# Designing a minibinder against a Hymenobacter phosphopantetheinyl transferase

The target is a 4'-phosphopantetheinyl transferase family protein from Hymenobacter, possibly a single domain of it.

Target sequence: MIELWYTPFGLAALPPMVLAGYLARLPPAWQQRVLACRRPARQQATLFGALLLQHALSAQAEPQLLEHVQRTPDNRPYLPGSEIDFNLAHSGGYVACALSTTCRVGLDMEYRAPKSIRAFRPHFRSAEWAAIMAPRTDTLQQFYNLWTQKEAVAKADGRGLNIPLREIQIQHRQALLAGTHWHVREVWLPEAAAYTLHVASSQPEALTPLRQVSFPILSSNPTDHYPLISYRSA

Starting 80-residue binder: MKLLFDSDDSESRMILRLLHSAKQERKKKGIKSTAKRKARLRKKVKDFDFDDYLDIDEDEFFDEFGDLSYDEIYDAIFGN

In silico complex, binder last:
């Protein structure tokens, strides 16, 4: 089973007491990592990514493993000596987490912002690019759909940005990369139709439904409400 | 504390792959963007040259590009 979690977060800096309340939930190394972020958007993504991963680990009765997260030489986060594999992605105001105890996972999530895409042609095989540019289709949606699948596979492989996406051959819920087969599945983000999310895995493990998580605000005022941006947009 | 590039930020990953594509086109030679529209931005793109995604300093990346939209960066690389 591959477990899937997500949470919204605000891109603006949190008030210091609100930030302190969230930080108190994290191991010291993670607190230092969050505080080292110069940009509010990076800080928020790092903070809520850590909280979300802690939640996912708690569902495995292993919340203490958060302090043992390391990074590979390719900058992929992992848990040494554990059977747990996980992957995080954030885009816009959301972060998502995939976690498995049995297989390797990669996750990519993209807000489908309008943009010029022709410069990305070298990242696609000719048939793939033709499908993206086909008449009578939503070109941008086709681009993000294929892009997100390739990125999820690259993240699952672990070499990430060092894999030319053209080398990842996508065919109907499957991918081939240098002789290795991957399973790729679309996941729908509820009430966020402008997002595309894909999960890549080394085995055809079943996916849980994508579950939203909220994190209560710890402050000196016990009547404070959860920020709507952190919990839900709209 | 010096932080590694946020490899889970999907927008930043896309921008890095765009910049890498621009590097490959410069190696092929003969492709010159117009200097008069965005000479400062084109210099930033040219000077932000990298061989390995793991060597990217996040603070430097965002000091150079963090105030820019995707379309602004794209136009500086490939405009006109």
């Amino acid at each position: 089973m591959i477990e899937l979690w997500y949470t919204p977060f605000g891109l603006a800096a949190l008030p210091p007491m609100v930030l302190a309340g969230y930080l108190a939930r994290l191991p010291p190394a993670w607190q230092q990592r969050v505080l080292a972020c110069r940009r509010p958007a990076r800080q928020q993504a790092t903070l809520f990514g850590a909280l979300l991963l802690q939640h996912a680990l708690s569902a495995q009765a292993e919340p203490q493993l958060l302090e043992h997260v390391q990074r590979t030489p390719d900058n992929r986060p992992y848990l040494p000596g554990s059977e747990i594999d996980f992957n995080l992605a954030h885009s816009g105001g959301y972060v998502a987490c995939a976690l498995s105890t049995t297989c390797r996972v990669g996750l990519d999530m993209e807000y489908r912002a309008p943009k010029s895409i022709r410069a990305f042609r070298p990242h696609f095989r000719s048939a793939e690019w033709a499908a993206i540019m086909a008449p009578r289709t939503d070109t941008l949606q086709q681009f993000y759909n294929l892009w997100t699948q390739k990125e999820a596979v690259a993240k699952a492989d672990g070499r990430g940005l060092n894999i030319p996406l053209r080398e990842i051959q996508i065919q109907h819920r499957q991918a081939l990369l240098a002789g290795t087969h991957w399973h790729v599945r679309e996941v729908w983000l509820p009430e966020a139709a402008a997002y595309t999310l894909h999960v890549a895995s080394s085995q055809p493990e079943a996916l849980t439904p994508l579950r939203q998580v909220s994190f209560p605000i710890l402050s000196s005022n016990p009547t404070d409400h959860y920020p709507l941006i952190s919990y839900r947009s709209a | 504390m010096k932080l590694l590039f946020d490899s889970d930020d999907s927008e930043s990953r896309m921008i890095l792959r765009l910049l890498h594509s621009a590097k490959q086109e410069r190696k092929k030679k003969g492709i010159k963007s117009t200097a008069k529209r965005k000479a400062r931005l084109r210099k930033k793109v040219k000077d932000f040259d990298f061989d390995d995604y793991l060597d990217i300093d996040e603070d430097e990346f965002f000091d150079e590009f963090g105030d820019l939209s995707y379309d602004e960066i794209y136009d500086a690389i490939f405009g006109n």

The target's site includes a strand carrying His90, acidic residues such as Asp108 and Glu151, aromatics such as Phe120 and Trp147, a loop bearing Leu161, and several arginines. All structures and outcomes here are model predictions, untested by experiment.

Each variant edits the binder and is compared with the baseline, the best design so far.

## Variant 1

Q: What does Asp8→Phe/Leu54→Phe do?

A: The ranking stays about level, so the baseline is unchanged. Phe8, in the opening loop, keeps its backbone hydrogen bond to target His90 and trades a salt bridge with Lys155 for contact with Ala45, Ala89 and His90. As the pose shifts, position 54 in helix 3 moves from target Asp74 to Lys115 and Phe120. Gains and losses may cancel.

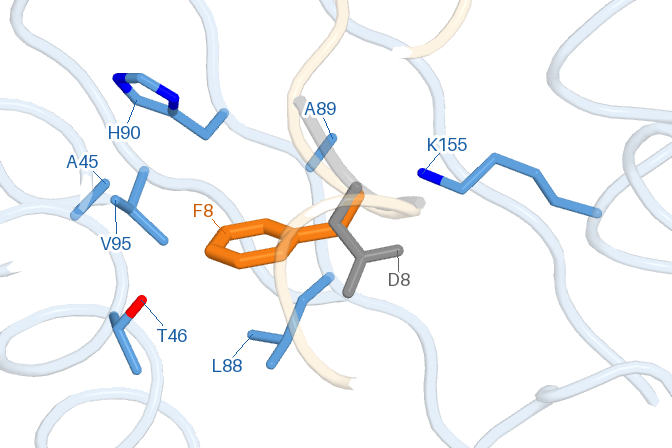
Asp8→Phe near target Leu88, His90 and Lys155, with the old side chain gray, the new one orange and target residues blue. In every panel, a dashed line is a polar contact in that particular model; the discussion ignores those that don't recur across predictions.

## Variant 2

Q: How does Ser12→Ala/Asp49→Asn/Tyr74→Phe fare?

A: It ranks higher and becomes the baseline. Positions 12 and 49 have no lasting target contact before or after. In helix 5, Phe74 loses the tyrosine's contacts around target Ser116 and Ala119. The binder repositions, bringing its Leu3 and Leu16 against target Leu161. That nonpolar contact may help, but no single edit can be credited.

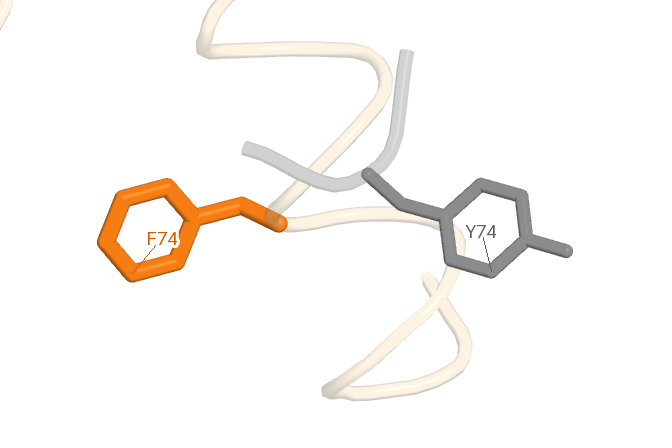
Tyr74→Phe, with the old binder laid onto the new pose and no target residue close enough to draw.

## Variant 3

Q: What follows from Arg13→Lys/Arg17→Lys/Ser21→Val in helix 1?

A: It falls far behind in the prediction, and the model cannot place it reliably. In the baseline, both arginines form salt bridges with target Glu151, Arg17 also hydrogen-bonds to the backbone of Gly160 and Ile163, and binder Ser21 bonds to target His123. Lysine keeps the charge, so arginine's reach and multiple hydrogen-bond donors may matter.

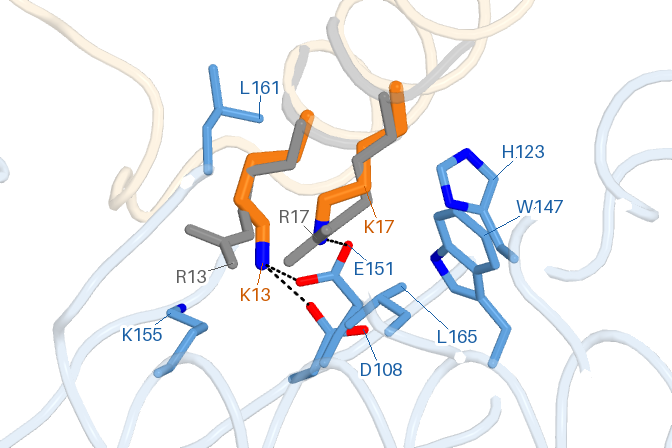
Arg17→Lys and Arg13→Lys near target Trp147, Glu151 and Leu161.

## Variant 4

Q: What about Leu4→Phe/Glu11→Pro/Arg17→Lys?

A: The model rates this less likely to bind. In a shifted pose, Lys17 still pairs with target Glu151 but loses Gly160, Leu161 and Ile163, again suggesting that charge alone is insufficient. Pro11 gives up hydrogen bonds to target Ser91 and Gly92, while loop position 4 stays peripheral.

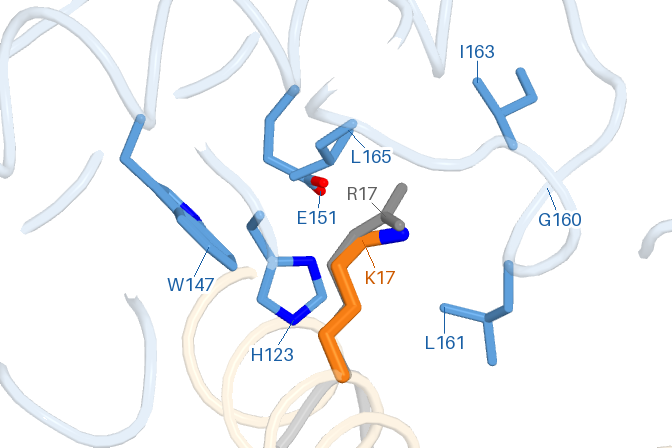
Arg17→Lys beside target Glu151, Gly160 and Ile163.

## Variant 5

Q: Where does Asp6→Ser/Asp8→Tyr/Leu18→Pro rank?

A: Much lower, with no dependable placement. Binder Asp6 only grazes the target in the baseline, Asp8 bonds to target His90 through its backbone, and Leu18 rests against target Ala119 and Phe120. Since position 8 accepted a ring in variant 1, the likelier cause is proline disrupting helix 1.

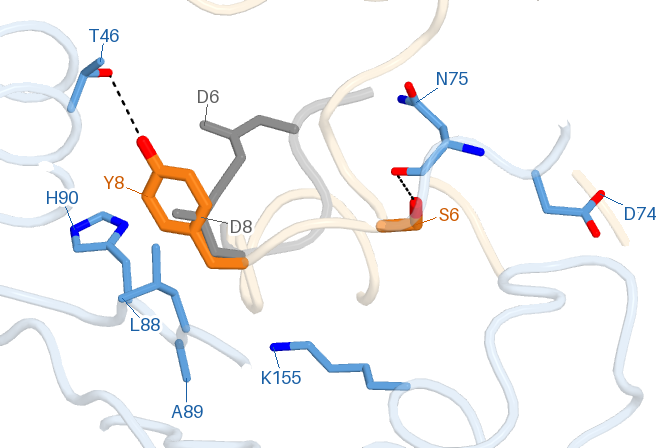
Asp8→Tyr and Asp6→Ser near target Asn75, Leu88 and His90.

## Variant 6

Q: What is the effect of Lys2→Asn/Ser10→Phe?

A: It is predicted to weaken binding greatly, and the pose becomes uncertain. Binder Lys2 is marginal to the interface, but Ser10 in helix 1 hydrogen-bonds to target Asp108 and the backbone of His90 and Met109. Phenylalanine has no hydroxyl and is probably too bulky for this polar niche.

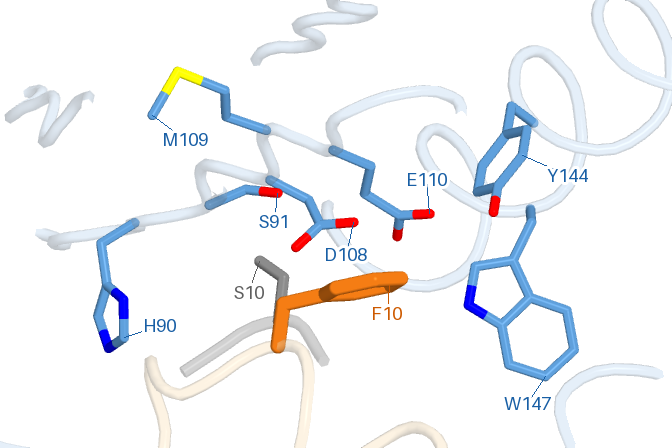
Ser10→Phe among target His90, Asp108 and Met109.

## Variant 7

Q: How does Glu11→Phe/Arg13→Glu/Arg17→Lys compare?

A: It ranks far lower, without a trustworthy pose. Glu13 would put a negative charge where arginine pairs with target Glu151, plausibly causing repulsion. Phe11 cannot make glutamate's hydrogen bonds near target Ser91, and the Arg17 network is disturbed too.

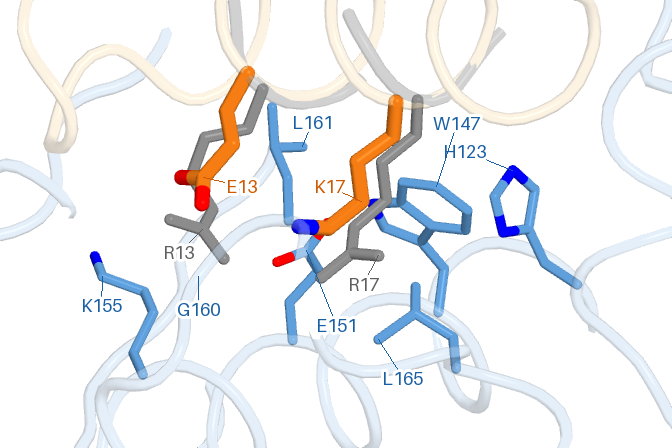
Arg17→Lys and Arg13→Glu near target Glu151, Lys155 and Leu161.

## Variant 8

Q: What happens with Ser7→Asp/Ser10→Asp/Lys38→Ala?

A: This one comes out behind in the prediction. The pose shifts, and Asp10 gains a salt bridge with target Lys155 but loses the hydrogen bond to Asp108. It sits close to the target's acidic Asp108 and Glu110, whose repulsion may outweigh the gain. Binder Asp7 makes only glancing contacts, and position 38 has no steady partner.

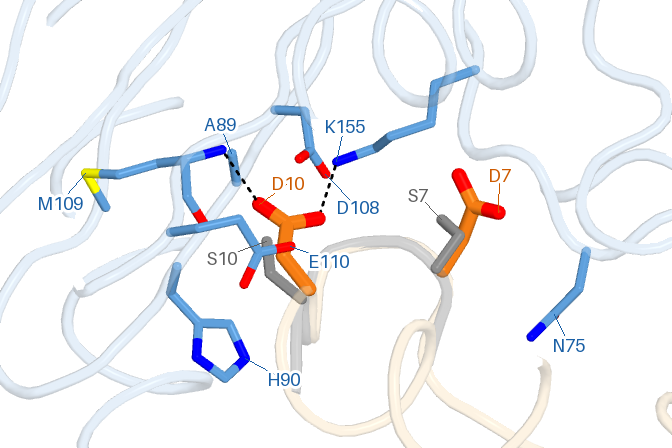
Ser10→Asp and Ser7→Asp near target Asp108, Glu110 and Lys155.

## Variant 9

Q: What does Glu11→Leu/Leu18→Asp/Ser21→Tyr do to helix 1?

A: The design ranks lower. Its pose shifts, Leu11 loses hydrogen bonds to target Ser91 and Gly92, and Tyr21 loses one to His123. Asp18 bonds to target His123 instead, but places a charge against Phe120, a ring that probably suits leucine better. Any of these could contribute.

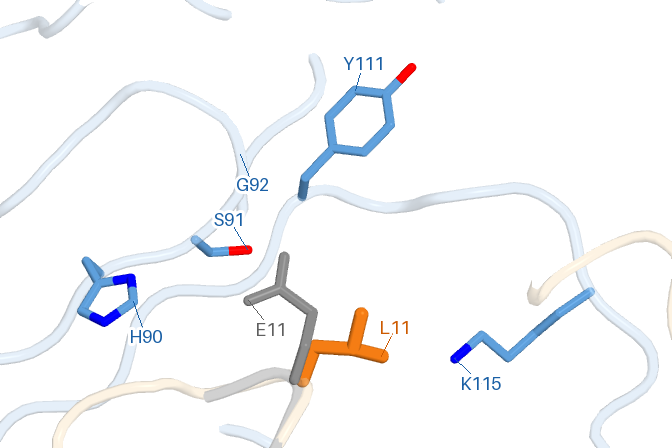
Glu11→Leu near target Ser91 and Gly92.

## Variant 10

Q: How does Leu3→Tyr/Arg13→Val/Arg17→Met perform?

A: By the model, it is far less likely to bind, and its position is unresolved. Tyr3 replaces a loop leucine that touches target Leu161. Valine and methionine offer nonpolar surface, but neither can form a salt bridge, which probably leaves target Glu151 without a partner.

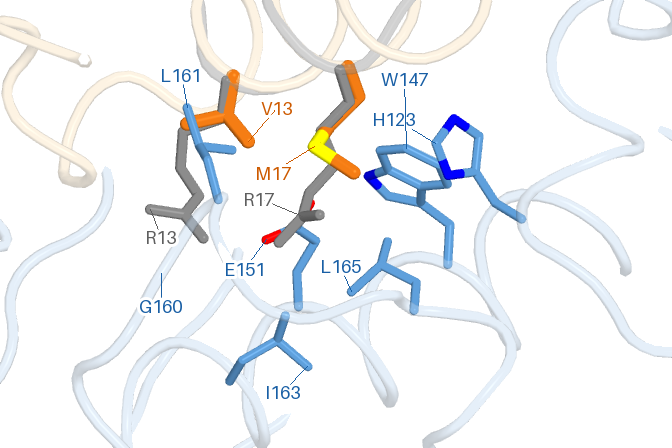
Arg17→Met and Arg13→Val near target Trp147, Glu151 and Leu161.

## Variant 11

Q: What comes of Ser10→Asn/Leu16→Asn/Glu25→Tyr?

A: The ranking drops sharply, and no reliable complex emerges. Asparagine is polar but larger than serine, and may not fit beside target Asp108. Asn16 also replaces a nonpolar partner of target Leu161, whereas binder Glu25 only brushes target Pro122.

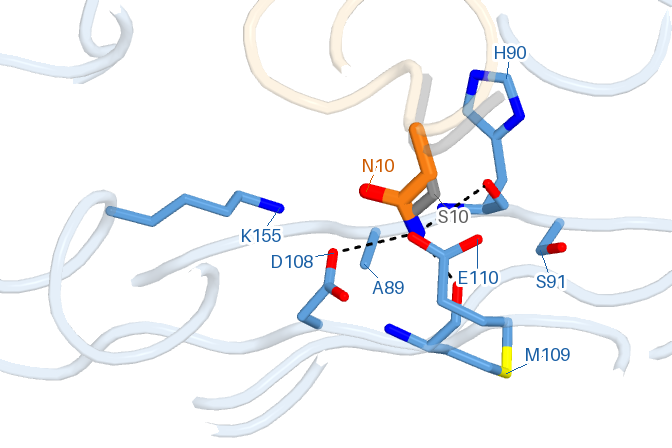
Ser10→Asn near target His90, Asp108 and Met109.

## Variant 12

Q: What does Asp8→Glu/Asp51→Ala change?

A: It comes out ahead in the prediction, and both edits carry forward. Glu8 keeps the backbone bond to target His90 and adds salt bridges with Arg33 and Arg71, plausibly through its longer reach. Ala51 in helix 3 just skims target Arg38. In the shifted pose, binder Met1 meets target Leu161 and Asn162. Glu8 is the likelier contributor, though it is not tested alone.

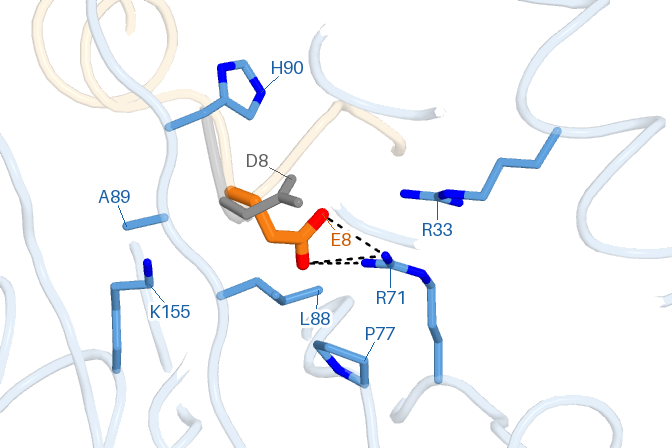
Asp8→Glu with target Arg33, Arg71 and His90.

## Variant 13

Q: How does His20→Leu/Arg37→Gly/Phe48→Gly fare?

A: These edits are predicted to strengthen binding, and they join the baseline. Leu20 in helix 1 settles against target Leu161, where histidine had no lasting contact. Positions 37 and 48 in helix 2 have no steady target partner either way. The leucine pairing is a plausible explanation, although the glycines could act indirectly.

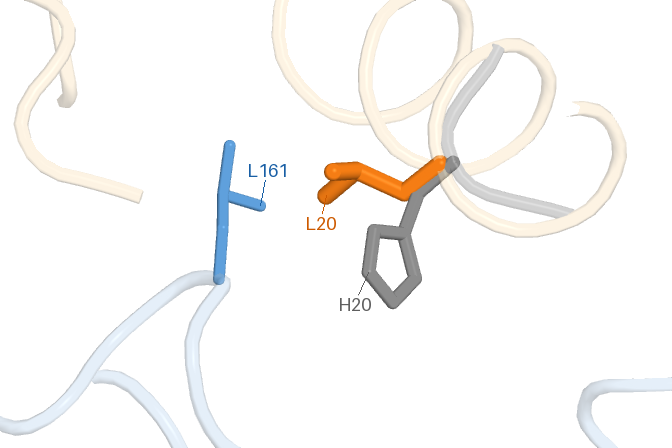
His20→Leu beside target Leu161.

## Variant 14

Q: What about Leu3→Tyr/Leu4→Lys/Phe5→Tyr in the opening loop?

A: It ranks lower. Positions 3 and 4 still only graze target Asn75, and Tyr5 keeps phenylalanine's contacts with Asn75 and Leu161. The cost may be indirect: binder Met1, Asp6 and Ser7 lose hydrogen bonds to target Asn162, His90 and Arg71, respectively.

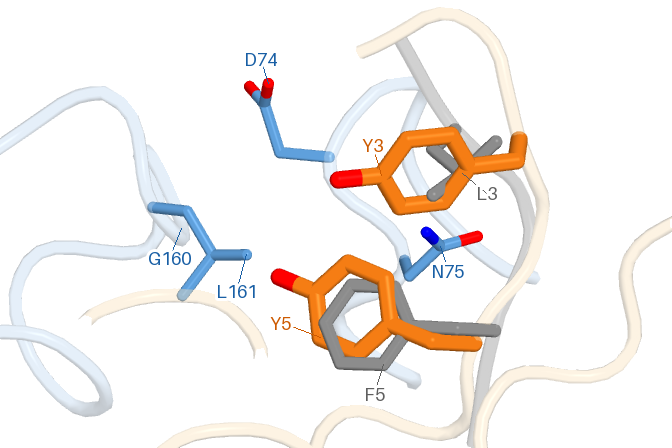
Phe5→Tyr and Leu3→Tyr near target Asn75 and Leu161.

## Variant 15

Q: Where does Asp6→Tyr/Asp9→Asn/Arg17→Val land?

A: Far behind in the prediction. Loop residues Asp6 and Asp9 both form salt bridges with target Arg42, and Asp6 also with Arg33; their replacements lose all of these. In a shifted pose, Tyr6 lies near target Asn75. Val17 still touches target Trp147 but loses Glu151, Gly160 and Ile163. The lost charge pairs probably add up.

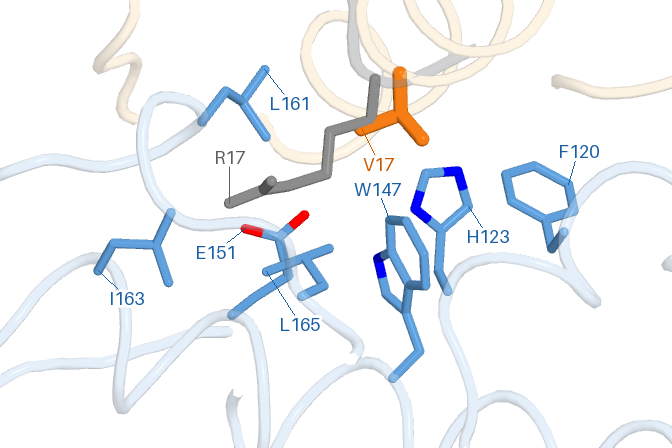
Arg17→Val among target His123, Trp147 and Glu151.

## Variant 16

Q: What is the result of Phe5→Met/Ser10→Leu/Tyr53→Phe?

A: Predicted binding weakens greatly. Leu10 touches target Glu110 but loses all of serine's hydrogen bonds, again suggesting that this niche needs a small polar residue. Met5 and, in helix 3, Phe53 also lose backbone hydrogen bonds, to target Asn75 and Arg42 respectively.

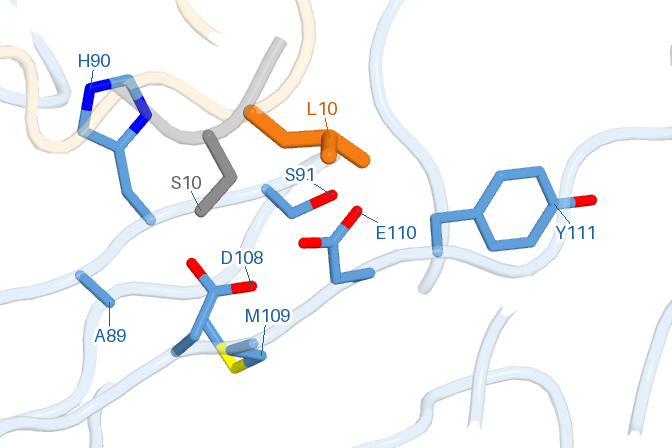
Ser10→Leu near target His90, Asp108 and Glu110.

## Variant 17

Q: How does Ser21→Ala/Asp52→Ser/Leu54→Ile compare?

A: It is essentially tied in the prediction, so the baseline stays. In helix 3, Ser52 touches target Arg38 without aspartate's salt bridge, and Ile54 remains marginal. Ala21 rests against target Pro122. These positions appear to tolerate modest changes.

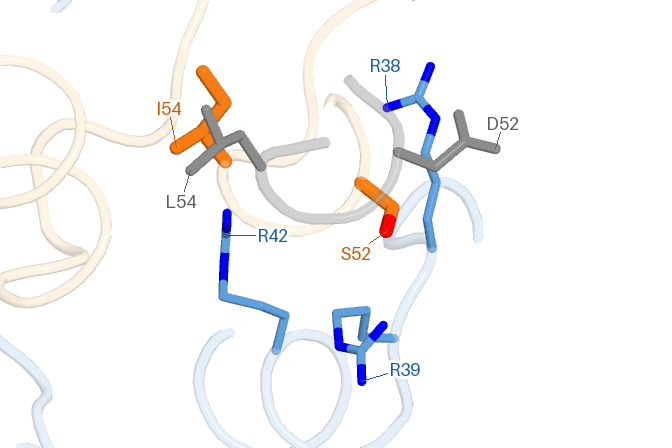
Asp52→Ser and Leu54→Ile near target Arg38, Arg39 and Arg42.

## The resulting design

Variant 13 is the best overall, combining its own edits with those of variants 2 and 12. It ranks far higher than the start, with a confidently predicted interface.

Final sequence: MKLLFDSEDSEARMILRLLLSAKQERKKKGIKSTAKGKARLRKKVKDGNFADYLDIDEDEFFDEFGDLSYDEIFDAIFGN

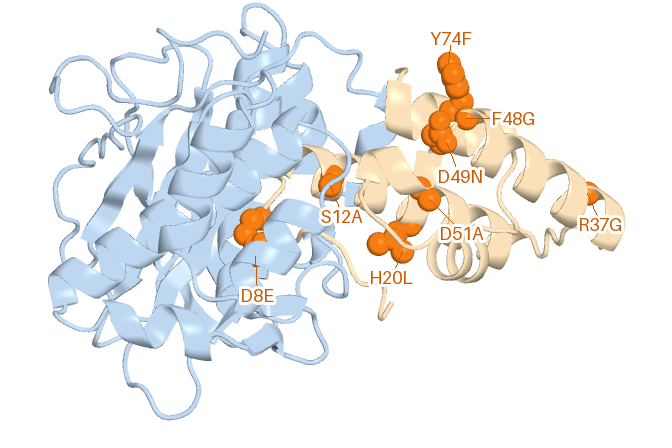
The final complex, with the target pale blue, the binder pale orange and side chains that differ from the start as orange spheres.

## What this target wants

The predictions favor a binder anchored by helix 1 and the loop before it. Keep a small hydroxyl side chain at binder position 10, facing target Asp108, and arginines at 13 and 17, facing Glu151. Every variant altering these positions ranks lower, although each also carries other edits.

The favored loop is acidic, with binder Asp6, Glu8 and Asp9 meeting target Arg33, Arg42 and Arg71. Nonpolar side chains complete the interface: binder Met1, Phe5, Leu16 and Leu20 surround target Leu161, while Leu18 and the never-edited Met14 cover target Phe120, with Met14 also reaching Trp147.

The predictions argue against bulk or negative charge at binder position 10, replacing either arginine even with lysine, proline within helix 1, and stripping the loop's acids.